An exposed tyrosine sits among the short strands and loops of our target, the cell shape determination protein CcmA from a Marinimicrobia bacterium. Our binder is a nanobody, numbered sequentially along its chain. The structures are model-generated, and every effect on binding is predicted from them, not measured.

Target: MSLLNNKNNNISSIVGPEMEIKGDVSVKGDLLIYGTIHGDVKSSGDIITAKDSVINGNMESQNASISGKIKGNLAIKSKITLKKNAHLEGDLKAAIITLEEGAKFDGMCSMVNQKLNNATTINRSFKTANEQV

Starting nanobody: EVQLVESGGGLVQPGGSLRLSCVGSGRTDSIIFSGWYRQAPGQEPEFLARIFLFGSIYYADSVKGRFTISRDLAKSTVYLQMDYLKPEDTAVYYCNALTIDSPEFAWGQGTQVTVSS

Predicted starting complex, target first:
Amino acid sequence: MSLLNNKNNNISSIVGPEMEIKGDVSVKGDLLIYGTIHGDVKSSGDIITAKDSVINGNMESQNASISGKIKGNLAIKSKITLKKNAHLEGDLKAAIITLEEGAKFDGMCSMVNQKLNNATTINRSFKTANEQV
Amino acid sequence: EVQLVESGGGLVQPGGSLRLSCVGSGRTDSIIFSGWYRQAPGQEPEFLARIFLFGSIYYADSVKGRFTISRDLAKSTVYLQMDYLKPEDTAVYYCNALTIDSPEFAWGQGTQVTVSS
Repeated sequence: MSLLNNKNNNISSIVGPEMEIKGDVSVKGDLLIYGTIHGDVKSSGDIITAKDSVINGNMESQNASISGKIKGNLAIKSKITLKKNAHLEGDLKAAIITLEEGAKFDGMCSMVNQKLNNATTINRSFKTANEQV
Repeated sequence: EVQLVESGGGLVQPGGSLRLSCVGSGRTDSIIFSGWYRQAPGQEPEFLARIFLFGSIYYADSVKGRFTISRDLAKSTVYLQMDYLKPEDTAVYYCNALTIDSPEFAWGQGTQVTVSS
């Protein structure tokens, strides 16, 4: 079955488990990382790292799911999940942050409210029906 | 590992609808994205739809507007709602998934959809 070659509708970039990149990586769209990157990683879409992946550098994306090791700072526009095997050494900025039991995080965490606050700081204290999970 | 089982295929008249289900079992919490493909005899496999971990959805142009992918995370199930079915939609439909454990797709066994009078 040759279903693996359907590239015509959605392009996902994959860094395979035996790949080691020395240098910065920039992707338009989603990026799946099973291997090792020594450098900064940027995606306009989502970044997902596998359990045995290693990233030594900073990361930027829309959303992220981390299952491997990262030494560096993460700037995530919306949601990040650190899975049970994740190990982050560095600072983390995201709107929504989930740490699964077993994840290791050594650094500072800053949650940026993803709601657009034109009235700025005074309106965020007002309780909404929707709570962060 | 993840195992996937499709259901909901069958015989349907032109213009009709079917909803396919893809039930995952095993390490379903490792799934990064799930998708649907189809293959008619003698043709190359065709991508239909994909839903990513964070909810991004992609459709092939050939089915946009007629097919809808959705999921129920609590049931580890991905759906493909197929509306306005045509004879050329006749194929074996497969779901697949990619996991954080391996860059190889996990595939279901497929479910036959036949659109004919």

Each trial alters the baseline, the best design so far.

## Trial 1: P103A

Could you say whether P103A, in CDR3, is favourable? It is predicted to be unfavourable. The proline rests against target P17 and Y34, and with alanine the binder cannot be placed reliably. The ring may supply contact or stiffness that this starting loop needs.

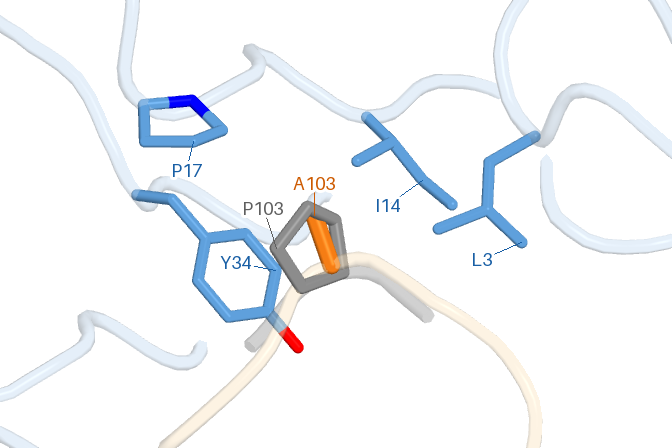
P103A near target P17 and Y34, with the old side chain gray, the new orange and target residues blue. Here and below, any dashes link polar atoms that lie close in one sampled model; a bond that most other predictions lack is treated as absent in the text.

## Trial 2: I32M, R50A, S102K

Would I32M, R50A and S102K make binding worse or better? Worse, by prediction. In the baseline, CDR1's I32 meets target L32 and I48, CDR2's R50 grazes target N10, and CDR3's S102 makes a backbone hydrogen bond to target Y34. The variant has no dependable placement, and we cannot single out a cause.

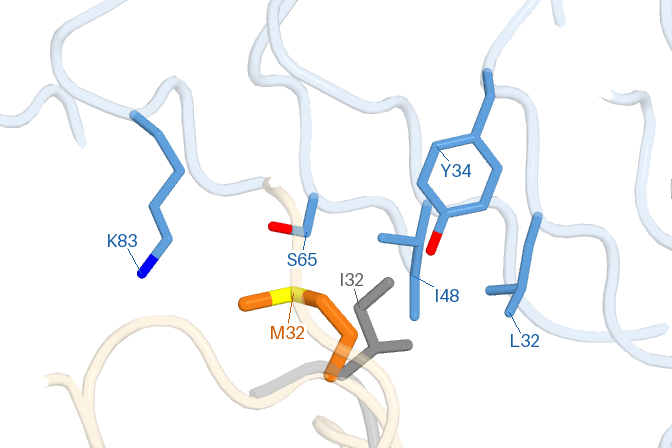
I32M with target L32, Y34 and I48.

## Trial 3: F54L, S56D, D101N

Would F54L, S56D and D101N be a gain or a loss? A predicted loss, with the docking uncertain. CDR2's F54 covers target D46, N63, A64, S65 and K79, while S56 and D101 only brush the target. Leucine may cover less, and the new aspartate may repel target D46.

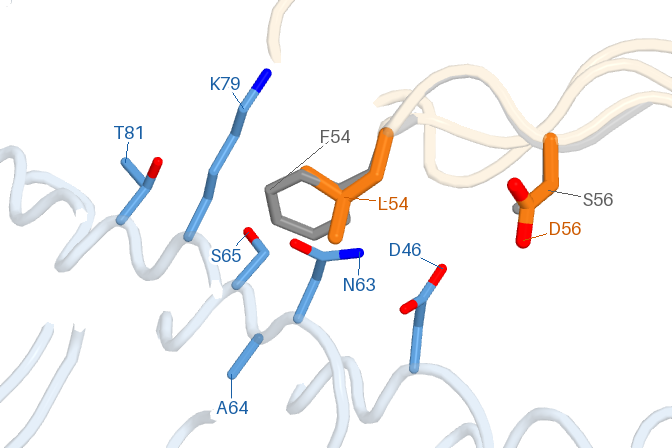
F54L and S56D, laid onto the earlier pose, near target D46, N63 and K79.

## Trial 4: L53R

Does L53R, in CDR2, make a better binder? No, a worse one is predicted. Leucine lies against target I48, and arginine leaves the binding position unresolved. A charge probably suits this nonpolar spot poorly.

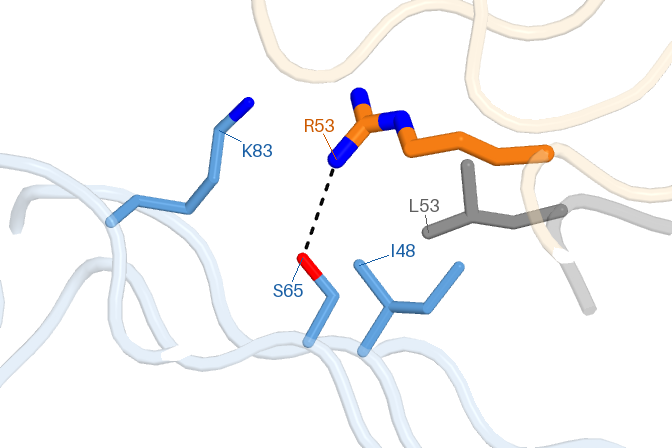
L53R with target I48, S65 and K83.

## Trial 5: I100D

Is I100D, in CDR3, a favourable change? Yes, it is predicted to be, and it becomes the baseline. Isoleucine only skims the surface. Aspartate forms a salt bridge with target K83, a hydrogen bond to target S67 and a backbone-to-backbone bond with target K51. Binder F33 also reaches target I11. A short acid seems to satisfy polar partners that a hydrocarbon cannot.

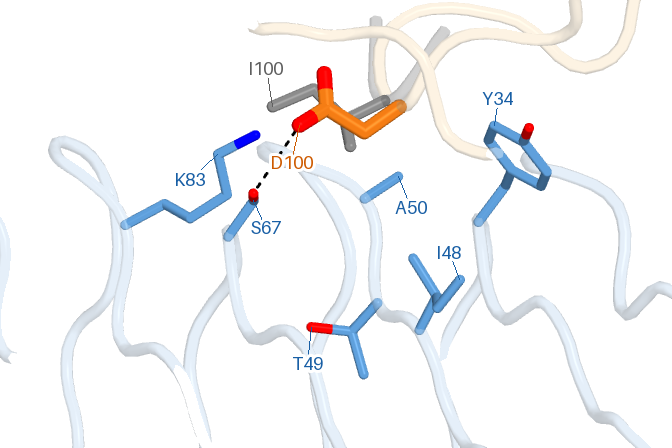
I100D with target A50, S67 and K83.

## Trial 6: I32V, L53Y, S102T

Would I32V, L53Y and S102T weaken binding or strengthen it? They are predicted to strengthen it, and all three stay. Valine keeps target I48 but releases target L32, which binder F52 picks up. Position 53 moves from target I48 to S65, and threonine preserves the backbone bond to target Y34. Framework Y37 leaves target N6. The redistributed packing may help, though no change is isolated.

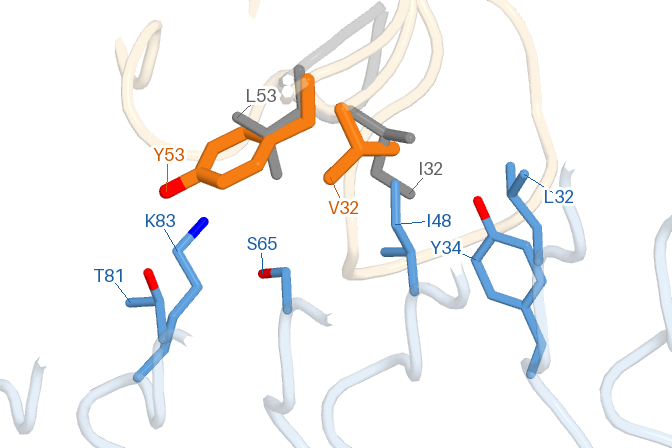
I32V and L53Y with target L32, I48 and S65.

## Trial 7: S56N

Is S56N, in CDR2, a gain or a loss? Neither, by prediction, so the baseline stands. Serine is just within reach of target D30 and D46, while asparagine hydrogen-bonds to D46. The new bond may merely replace one with water.

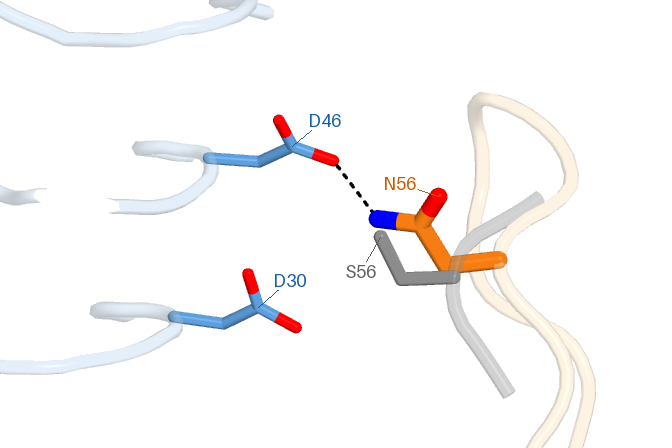
S56N with target D30 and D46.

## Trial 8: T99M

Does T99M, in CDR3, improve the binder? No, it is modelled as worse. The backbone bond to target Y34 survives, but the binder shifts. Its V32 replaces its F52 against target L32, and D100 loses the salt bridge to target K83. The compact, branched threonine may help hold the loop in register.

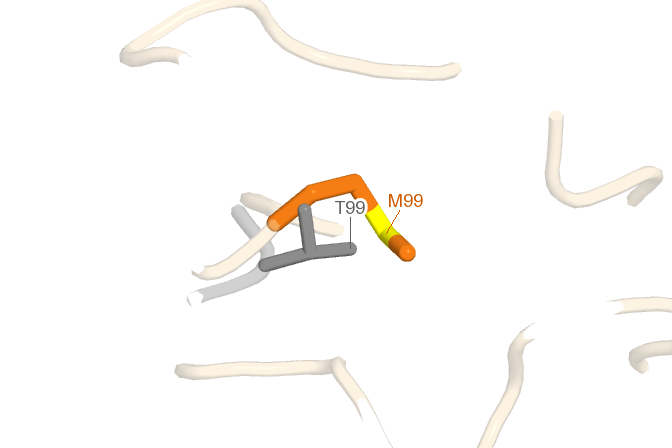
T99M, with no target residue close enough to draw.

## Trial 9: D29E, P103I

Would you call D29E and P103I favourable? They are predicted to be neutral, and neither is kept. CDR1's position 29 bonds to target K83 through its backbone, which either acid can do. Isoleucine retains proline's contacts with target P17 and Y34 and adds target I14, without evident benefit.

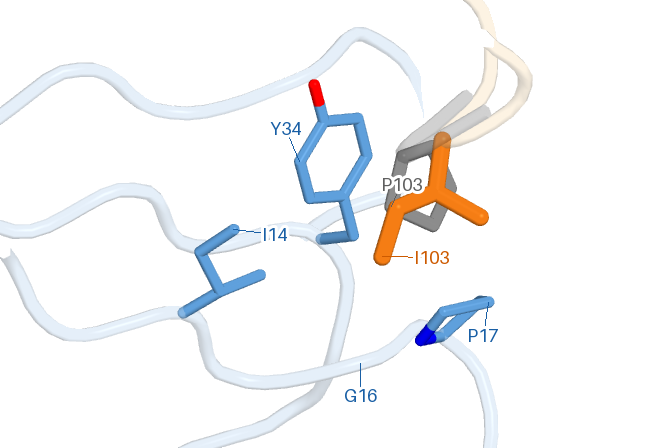
P103I with target I14, P17 and Y34.

## Trial 10: F33Y, R50M, E104R

Would F33Y, R50M and E104R make binding worse or better? Neither, the prediction says, and the baseline stays. Either ring at CDR1's position 33 meets target I11. Position 50's faint contact with target N9 through S12 shrinks to I11, and position 104 finds no lasting partner. Binder V32 gains target L32, and binder Y53 and F54 gain target I48, yet more contact brings no clear advantage.

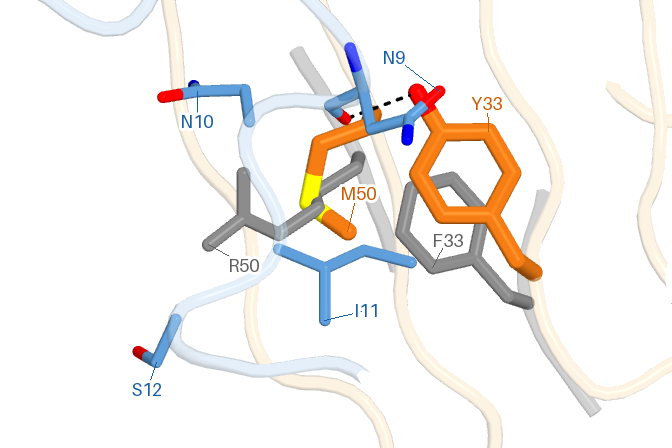
R50M and F33Y with target N9, N10, I11 and S12.

## Trial 11: S56L, T102Y, P103M

Are S56L, T102Y and P103M a gain or a loss? A large predicted loss. In the baseline, S56 lies near two target aspartates, while T102 and P103 engage target Y34. The variant finds no convincing fit. Crowding around that tyrosine, or leucine beside the acids, could be responsible.

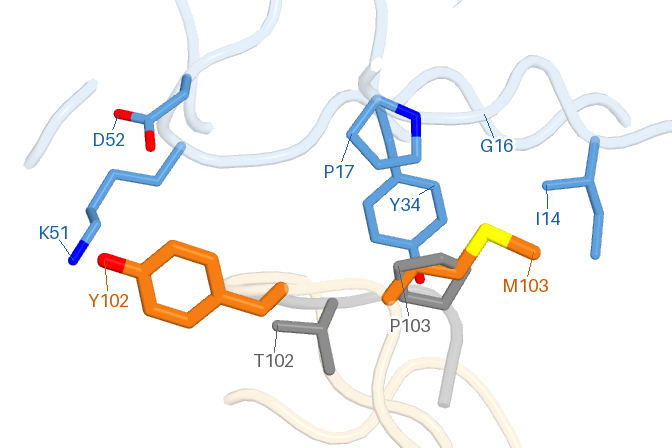
P103M and T102Y with target P17, Y34 and K51.

## Trial 12: F33M, L98A

Do F33M and L98A make a better binder? Yes, by prediction, and both carry forward. Position 33 gives up target I11, and CDR3's position 98 loses its slight touch on target I14 while still skimming target L32 and Y34. Binder F52 leaves target L32, but D100 settles against target A50 and D101 forms a salt bridge with target K51. Removing bulk may let CDR3 seat better.

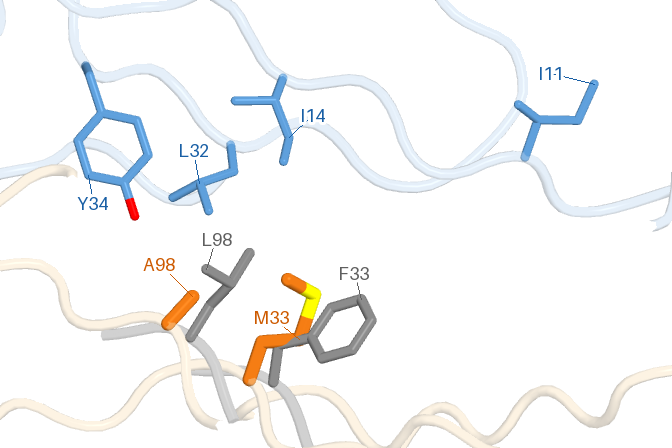
L98A and F33M with target I11, I14, L32 and Y34.

## Trial 13: V32S, S56T, D101T

Could V32S, S56T and D101T be favourable? No, they are predicted to be strongly unfavourable. Serine still meets target I48 and position 56 remains marginal, but T101 cannot keep the salt bridge to target K51. The binder moves, parting F54 from target D46 and D100 from target A50. The lost charge is a plausible cause, though not an isolated one.

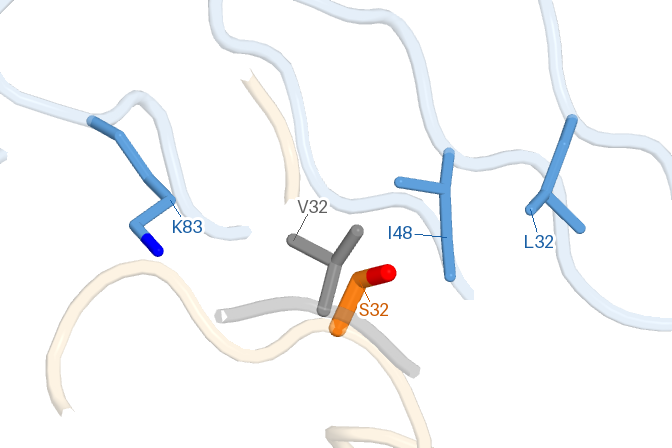
V32S with target L32, I48 and K83.

## Trial 14: F52L, S56N

Would F52L and S56N, both in CDR2, hurt or help? They are predicted to help, and join the baseline. Leucine keeps the ring's contact with target D30, and asparagine again bonds to target D46. Binder F54 loses target D46, and D100 loses target A50. Since S56N alone is neutral on an earlier baseline, the benefit may depend on leucine or the new surroundings.

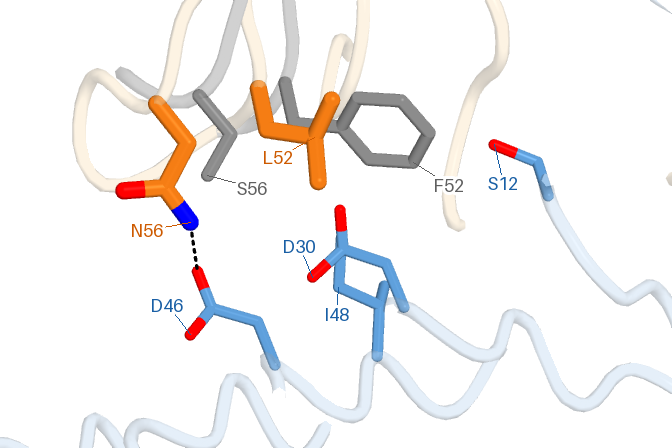
F52L and S56N with target D30 and D46.

## Trial 15: D100V, F105Q

Would D100V and F105Q, in CDR3, be a gain or a loss? A large loss is predicted. Valine touches target A50 and S67 and keeps the backbone bond with target K51, but forfeits the S67 hydrogen bond and K83 salt bridge. Glutamine drops phenylalanine's contact with target I14. Both losses may count, and the first echoes trial 5.

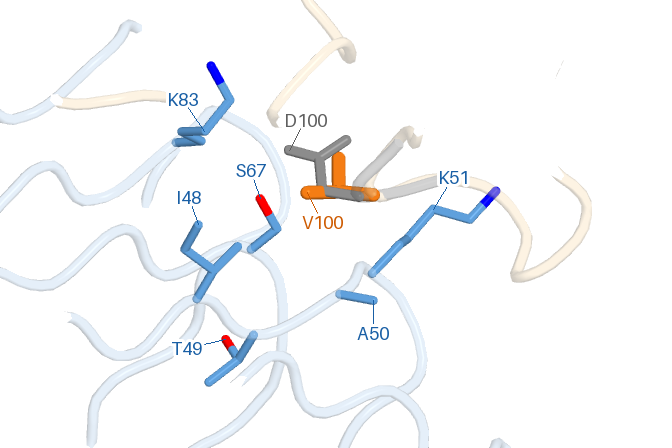
D100V with target A50, K51, S67 and K83.

## Trial 16: S30T, S34T, P103A

Do S30T, S34T and P103A make a better binder? Yes, the prediction favours them, and they are kept. In CDR1, position 30 still grazes target K83 and position 34 still has no steady partner. Alanine retains target P17 and Y34, so these contacts do not explain the gain. Unlike in trial 1, proline is dispensable, perhaps because salt bridges now anchor the loop.

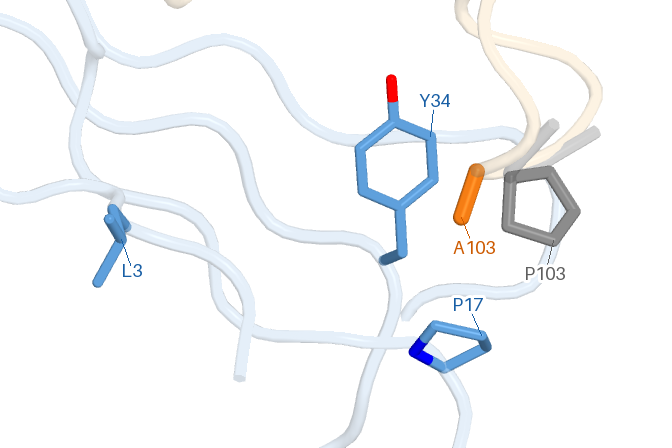
P103A with target L3, P17 and Y34.

## Trial 17: D100Y, D101P

Are D100Y and D101P favourable? No, they are predicted to be very unfavourable, and the binder cannot be positioned with confidence. They remove the acids paired with target K83 and K51, and proline may also distort the neighbouring backbone.

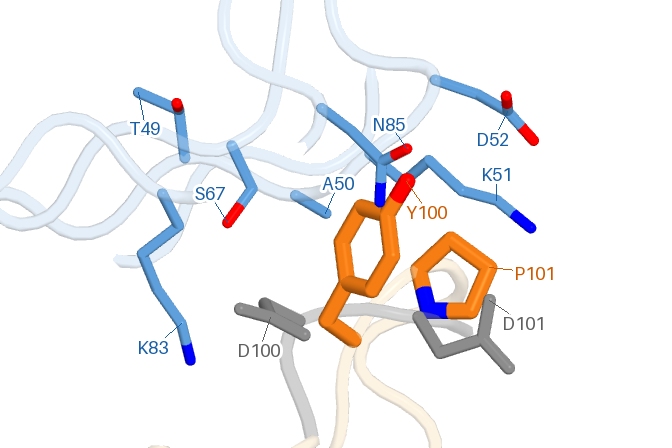
D100Y and D101P, laid onto the earlier pose, near target K51, S67 and K83.

## What this target asks for

The best design comes from trial 16. Its modelled interface is confident, and it is predicted to bind far better than the start.

Final nanobody: EVQLVESGGGLVQPGGSLRLSCVGSGRTDTIVMTGWYRQAPGQEPEFLARILYFGNIYYADSVKGRFTISRDLAKSTVYLQMDYLKPEDTAVYYCNAATDDTAEFAWGQGTQVTVSS

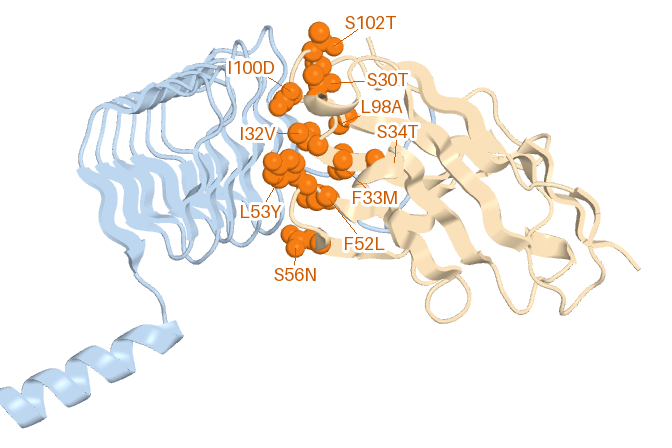
The final complex, with the target pale blue, the binder pale orange and changed side chains as orange spheres.

The predictions favour two acids in CDR3: D100 for target K83 and S67, the clearest single gain, and D101 for target K51. Around them, T99 bonds through its backbone to target Y34, a small nonpolar residue at 103 meets target P17 and Y34, and F105 covers target I14.

Elsewhere, the favoured design sets nonpolar V32 against target I48, and aromatic Y53 and F54 over the region around target S65. Binder L52 and Y58 meet target D30, N56 hydrogen-bonds to target D46, and R50 bonds to the backbone of target N10.

The predictions argue against arginine at 53, methionine at 99 and combinations that remove either CDR3 acid, and they suggest caution with bulk at both 102 and 103. Extra contacts alone do not guarantee a predicted gain, and a change that fails on one baseline may be tolerated on another.